The target is a glutaredoxin domain-containing protein, with the sequence: MTNVATVYSTTTCPYCTMMKNYLTEQNIEFEEVLLTTEEEKKKLVEETGQMGVPQTKLNGKWILGFNPEAVQEALKG

The starting binder is a nanobody (VHH), with the sequence: QLQLVESGGGLVQAGGSMRLSCAASRNIINNGVGWHRQAPGKQRELVAKIVGGDITYADSVKGRFTISRDNTKNTVYLQMNSLKVEDTAVYYCAARDYFDGKDYWGQGTQVTVSS

This is the structural model for those sequences.
């Protein structure tokens, strides 16, 4: 089964690039949502309670930052 | 809004060691972090930074200073060993927030190395 993640990012974000590269390395398909407006950023914070990028949704779980351990945990569930 | 507060500075003899701490007001896992310093009459200079998996040091401190971070405590550290009089400066903690595109700075902490 192919897992599909959603990575929320901004245009200049080294940690976002690291997360996308990690997901590719792990053969986890993902889509990217590029946050370009303050409105989009506010909506993400309202949903997750967290400021910052990347934030990744995988298997119904939110992962803050570049966090391979959290990715592997999300794959278990 | 990210706030940074440095601590741990003070007076130390040359050859000594000192650890600076930088407490962040929120989670910094998504931030590039670093230390800068400014001696009187000089420009502020990078001392050390962590961006992603990359750590960068100024040539003048390589092998003597170590930057680290503890994301569970929202804290950045600078371990300074083999201190020299030339290391005397105000040390500033800095963080880059890639969500809002802004840099955040602490107020600075004085480090004075006496001979």
């Amino acid at each position: 089964m192919t897992n599909v993640a959603t990575v929320y990012s901004t245009t200049t974000c080294p940690y976002c690039t690291m997360m996308k590269n990690y997901l590719t390395e792990q053969n986890i398909e993902f889509e990217e949502v590029l946050l370009t407006t303050e409105e989009e950023k506010k909506k993400l914070v309202e949903e997750t309670g967290q400021m910052g990028v990347p934030q990744t949704k995988l298997n119904g779980k939110w992962i803050l930052g570049f966090n391979p351990e959290a990715v592997q945990e999300a794959l278990k569930g | 809004q990210l706030q940074l507060v440095e601590s741990g500075g003070g007076l130390v003899q040359a050859g000594g060691s000192m650890r600076l701490s930088c407490a962040a007001s929120r989670n910094i896992i998504n931030n590039g972090v670093g230390w800068h310093r400014q001696a009187p009459g000089k420009q502020r200079e990078l001392v050390a930074k962590i961006v992603g998996g990359d750590i960068t040091y100024a040539d003048s401190v390589k092998g003597r200073f170590t930057i680290s971070r503890d994301n569970t405590k929202n804290t950045v550290y600078l371990q300074m060993n083999s201190l020299k009089v030339e290391d005397t400066a105000v040390y500033y903690c800095a963080a880059r927030d890639y969500f809002d595109g802004k840099d955040y700075w602490g107020q600075g902490t004085q480090v004075t190395v006496s001979s």

The site combines helical target residues, including P14, Y15, K41 and V45, with loops carrying T10 to C13, M51 to V53, G65 and F66. Initially, the binder's CDR1, CDR2 and framework R69 all hydrogen-bond to target Y15, while CDR3 extends toward target K41. Numbering is sequential along each chain and follows no antibody scheme. All structures and binding effects described here, however plausible, are computed rather than measured.

## Variant 1: N31D+V33M

In CDR1, N31 hydrogen-bonds through its backbone to target Y15, while V33 makes no lasting contact. The modelled interface improves, and this variant becomes the incumbent, the design on which further swaps are made. D31 keeps the bond, and binder V51 now rests against target Y15. M33 stays clear of the target, so the benefit may be indirect and cannot be assigned to either swap.

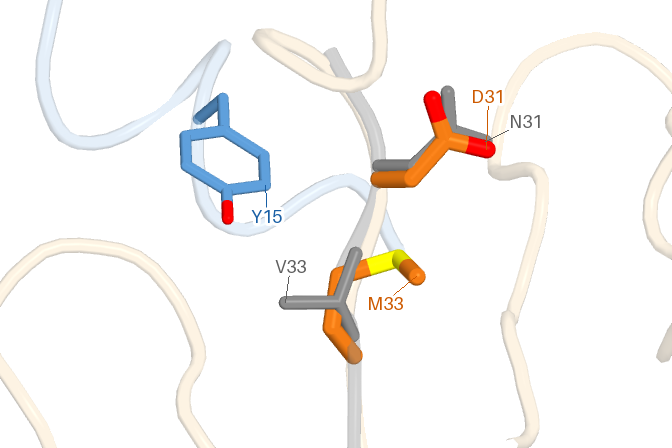
N31D+V33M beside target Y15, with old side chains in gray, new ones in orange and target residues in blue. Only one of the repeated predictions is pictured each time, with dashes for its possible hydrogen bonds; some don't hold up in repeat predictions, and the text doesn't count them.

## Variant 2: G52R+F99L

The backbone of binder G52, in CDR2, bonds to target Y15, and F99, in CDR3, lies against target K41, V45, M51, G52 and V53. Predicted affinity falls sharply, and the incumbent stays. No reliable pose emerges. A long cationic side chain may be unwelcome near target Y15, although the two swaps are not separated here.

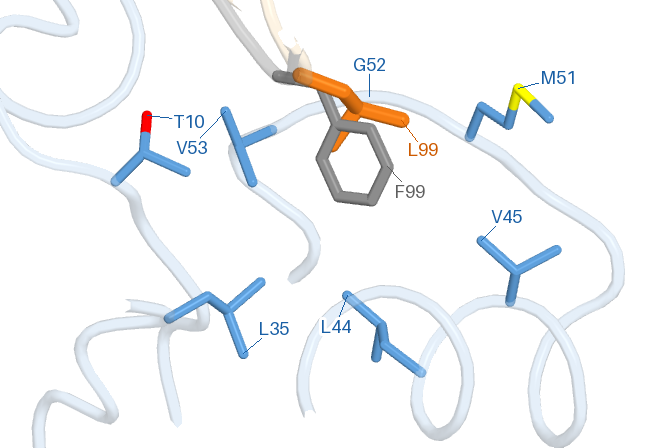
F99L laid onto the incumbent's pose, among target V45, M51 and V53.

## Variant 3: Y98V+F99Q

Two neighboring CDR3 aromatics change: F99, and Y98, which covers target C13, P14 and Y15 and bonds through its backbone to target T10. The variant is far inferior by the score and is discarded. Its placement is uncertain, but removing both rings probably sacrifices much nonpolar packing.

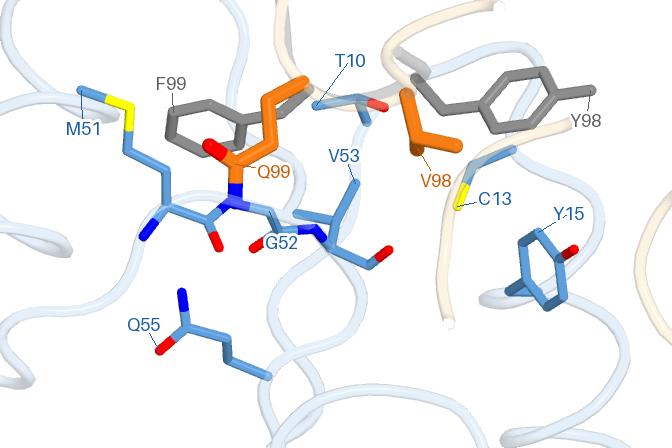
Y98V+F99Q superposed on the incumbent's pose, with target C13, Y15, M51 and V53.

## Variant 4: N30L+F99T

Binder N30 touches target V53 and bonds to its backbone, and F99 meets the same valine. The modelled interface deteriorates severely, so neither swap is kept. No dependable structure results. Leucine cannot form a side-chain hydrogen bond, and threonine may be too small and polar for the surface that F99 covers.

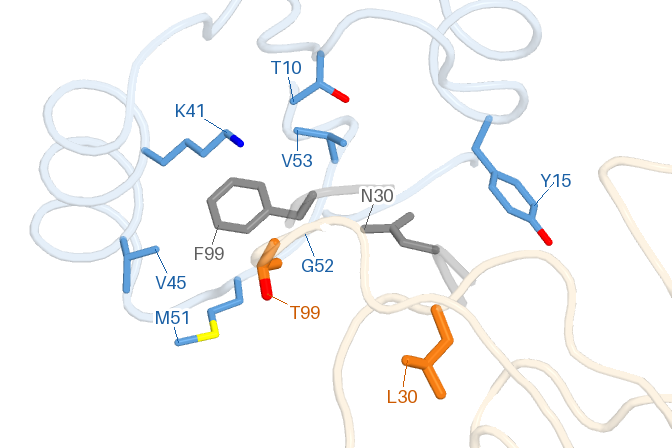
N30L+F99T laid onto the incumbent's pose, near target Y15, K41 and V53.

## Variant 5: D31G+D100N

Binder D31 makes a backbone bond to target Y15, whereas D100 only grazes target K41. A large fall in predicted affinity leaves the incumbent in place. The binder cannot be positioned with confidence. Glycine could still make the backbone bond, so a looser CDR1 or the loss of negative charge are possible causes.

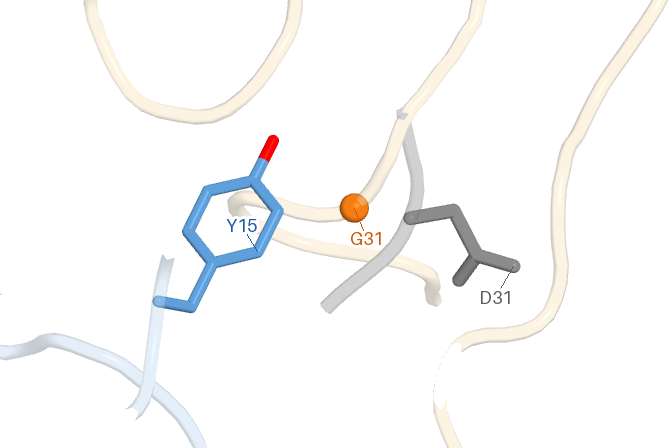
D31G overlaid on the incumbent's pose, beside target Y15.

## Variant 6: I29E+G32L

Within CDR1, I29 leans on target L64 and G32 brushes target Y15. By the score this pair is greatly inferior, and it is dropped. Without a trustworthy pose the cause is conjectural: leucine may crowd the loop, or glutamate may sit poorly beside a nonpolar neighbor.

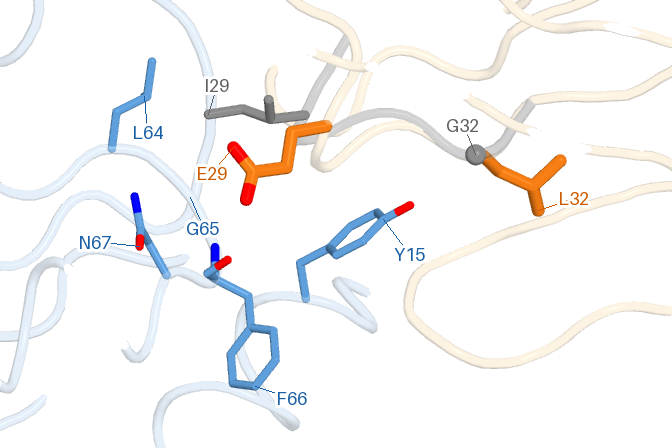
I29E+G32L laid onto the incumbent's pose, with target Y15, L64 and F66.

## Variant 7: G53E+G101E

Binder G53 scarcely reaches target M18, and G101, in CDR3, has no stable partner. Predicted affinity rises, making this the new incumbent. E101 lies against target T10 and forms a salt bridge with target K41, while E53 makes no persistent contact. Binder I29 and N30 lose their packing against target L64 and V53, respectively. The new charge pair is a plausible source of the gain, though its effect is not isolated.

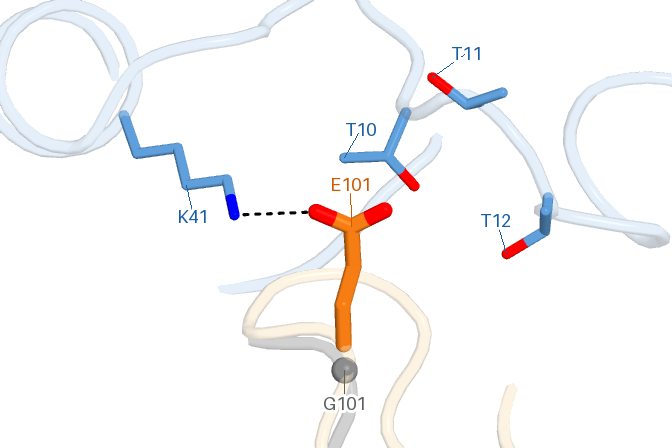
G101E with target T10, T11, T12 and K41.

## Variant 8: N30D+E101I

Binder N30 now rests on target Y15, and E101 engages target T10 and K41. The modelled interface deteriorates markedly, and the incumbent stands. The new contacts are unresolved, but isoleucine cannot keep the salt bridge, and aspartate may be costly to bury beside the target's tyrosine ring.

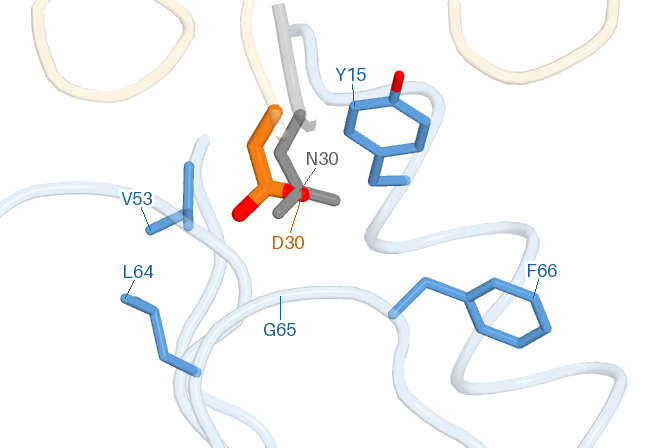
N30D near target Y15, V53, G65 and F66.

## Variant 9: Y98I+E101H

Binder Y98 spans target T12 to Y15, and E101 pairs with target K41. This variant is rejected, with a steep fall in predicted affinity. It has no credible pose. Branched isoleucine probably imitates a flat ring poorly, and histidine offers the lysine no negative charge.

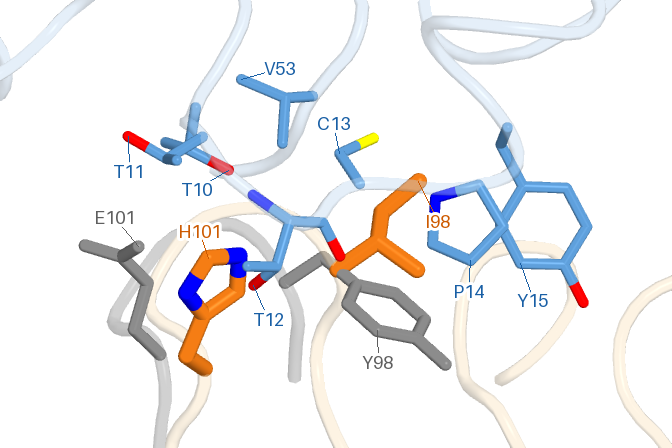
Y98I+E101H superposed on the incumbent's pose, along target T10 to Y15.

## Variant 10: I29L+Y98Q

Binder I29 makes only glancing contact with target Y15, which Y98 covers along with target T12, C13 and P14. The result is far inferior by the score and is set aside. Although the geometry is uncertain, I29L is chemically conservative, so suspicion falls mainly on the lost aromatic ring.

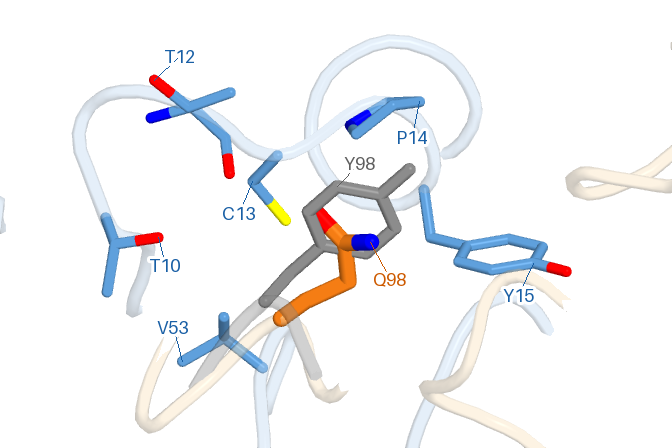
Y98Q beside target T12, C13, P14 and Y15.

## Variant 11: Y98L+E101Y

These swaps replace the binder ring lying over target C13, P14 and Y15 and the carboxylate facing target K41. Predicted affinity falls heavily, and the incumbent is retained. The pose shifts: Y101 takes over the patch vacated by Y98, and L98 moves to target M51, with both bonding to the backbone of target V53. Binder N30 gains a bond to target E38, but D31 and V51 lose their hold on target Y15. The patch appears to attract an aromatic ring even at the expense of other contacts.

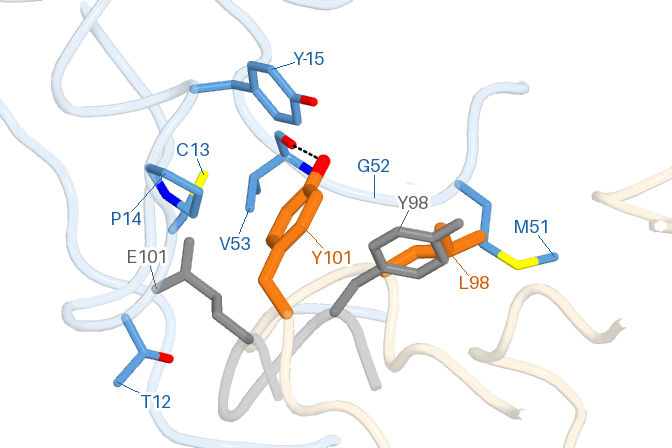
Y98L+E101Y with the old binder laid onto the new pose, near target C13, P14, Y15 and M51.

## Variant 12: G52S+F99L

Binder G52 offers target Y15 only a backbone bond, while F99 reaches from target K41 and V45 to the M51 loop. The score is essentially unchanged, so the incumbent remains. S52 keeps the bond and adds packing against target Y15 and M18. L99 retains target K41, G52 and V53 but loses V45 and M51, so gains and losses may cancel. That leucine is tolerated here points toward arginine as the problem in variant 2, although that design also lacked E53 and E101.

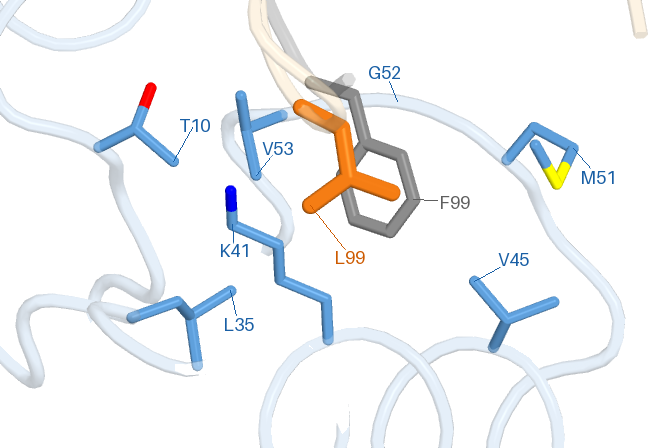
F99L among target K41, V45, M51, G52 and V53.

## Variant 13: G32R+F99I

Binder G32 lightly touches target Y15, and F99 occupies the surface around target V45 and V53. The modelled interface deteriorates drastically, and both swaps are discarded. No convincing pose is found. Position 32 may lack room for a large side chain, and isoleucine, which branches nearer the backbone than leucine, may fit poorly at 99.

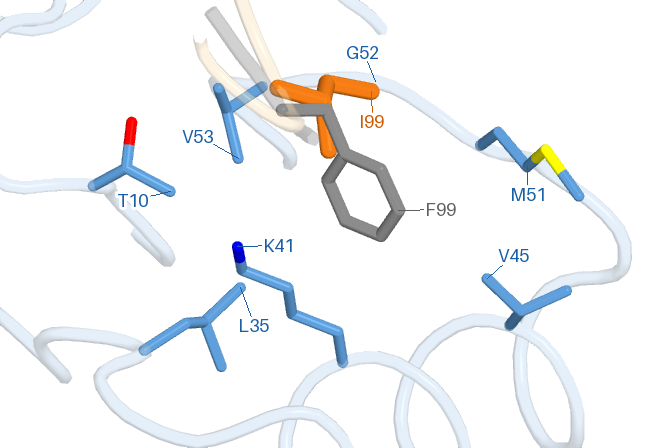
F99I overlaid on the incumbent's pose, with target K41, V45, M51 and V53.

## Variant 14: I29T+G52F

Both binder positions adjoin target Y15, I29 marginally and G52 through a backbone bond. The variant is superior by the score and becomes the incumbent. T29 gains a backbone bond to target Y15, while F52 keeps its own and settles against target Y15, M18 and F66. Covering this nonpolar surface with a ring probably helps, though either swap may contribute.

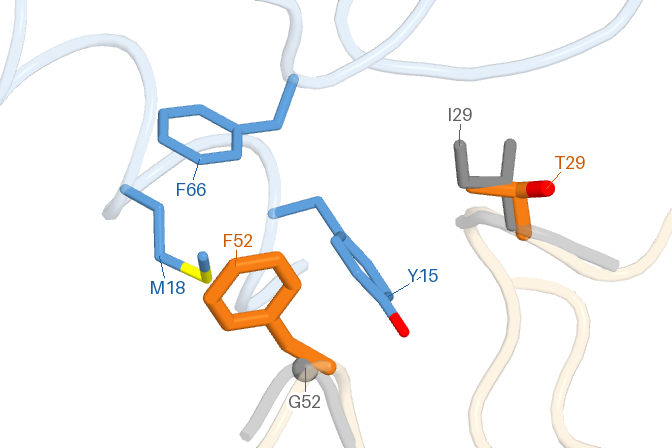
I29T+G52F with target Y15, M18 and F66.

## Variant 15: N30D+Y98N

Binder N30 now contacts target Y15 and G65 and bonds to the backbone of target F66, while Y98 still covers target C13 to Y15. Predicted affinity falls far below that of the incumbent, which is kept. The binding mode is unresolved. Aspartate lacks the amide's hydrogen-bond donor, and asparagine is probably too small and polar to replace tyrosine.

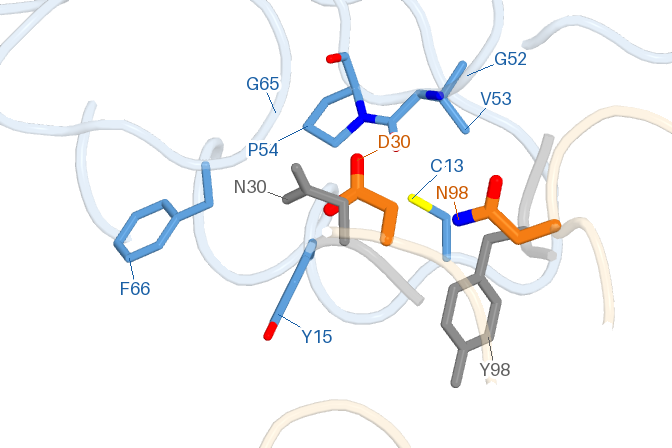
N30D+Y98N near target C13, Y15, G65 and F66.

## Variant 16: F52M+R96T

Binder F52 sits against target Y15, M18 and F66, and R96, in CDR3, just skims target T12. The modelled interface deteriorates, and the incumbent holds. M52 keeps target Y15 and M18 and adds P14 but misses F66. T96 has no regular contact, and binder V51 leaves target Y15. Flexible methionine may fill this surface less well than a ring, though R96T could share the blame.

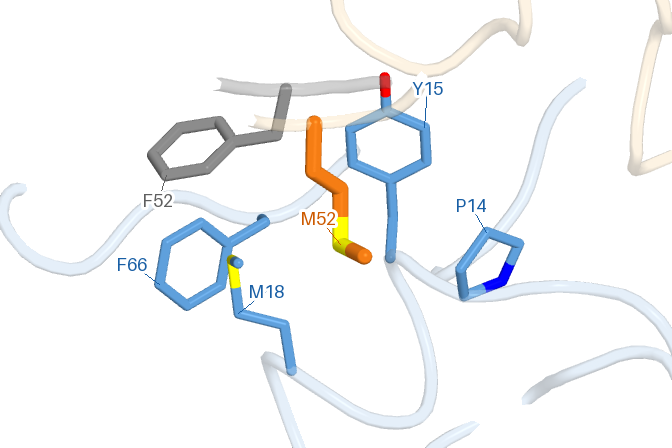
F52M beside target P14, Y15, M18 and F66.

## Variant 17: N30I+D100L

Binder N30 engages target Y15, G65 and F66, while D100 is at the fringe of target K41. Predicted affinity stays about level, and the swaps are not adopted. I30 meets target G52 and L64, and L100 reaches target M51. New nonpolar contacts may offset the lost hydrogen bond, which suggests that asparagine is not essential at 30.

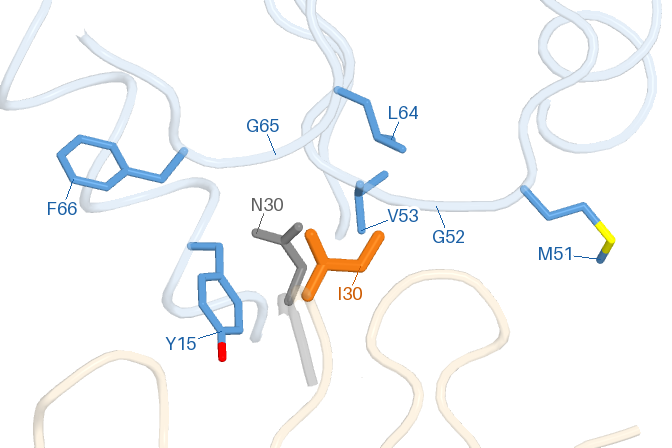
N30I near target Y15, G52, L64 and F66.

## The resulting design

The best design overall is variant 14, which carries I29T+N31D+V33M+G52F+G53E+G101E. It is far superior to the start by the score, and its interface is predicted with confidence.

Its sequence is: QLQLVESGGGLVQAGGSMRLSCAASRNITNDGMGWHRQAPGKQRELVAKIVFEDITYADSVKGRFTISRDNTKNTVYLQMNSLKVEDTAVYYCAARDYFDEKDYWGQGTQVTVSS

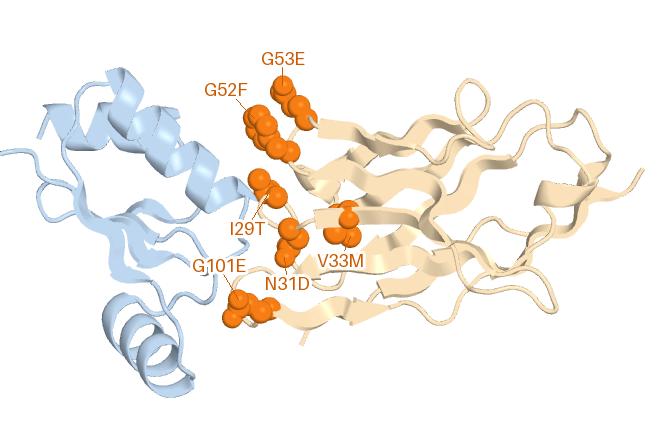
The whole final complex, with the target in pale blue, the binder in pale orange and side chains that differ from the start as orange spheres.

The predictions favor a binder that surrounds target Y15, with backbone hydrogen bonds from positions 29, 31 and 52, another bond from R69, and packing from V51. They favor an aromatic ring at binder 52 against target M18 and F66, tyrosine at binder 98 over target C13 to Y15, and glutamate at binder 101 opposite target K41. Binder 99 calls for a large nonpolar side chain: phenylalanine, or leucine in at least one setting. Binder 30 accepts asparagine or, alongside L100, isoleucine.

Because the swaps come in pairs, the cautions are inferences. Predicted affinity falls in every variant that replaces binder Y98 or E101, places a polar or β-branched residue at 99, enlarges G32, or introduces aspartate at 30. Glutamate at 29, glycine at 31 and arginine at 52 each appear in only one unfavorable pair, so the case for avoiding them is weaker.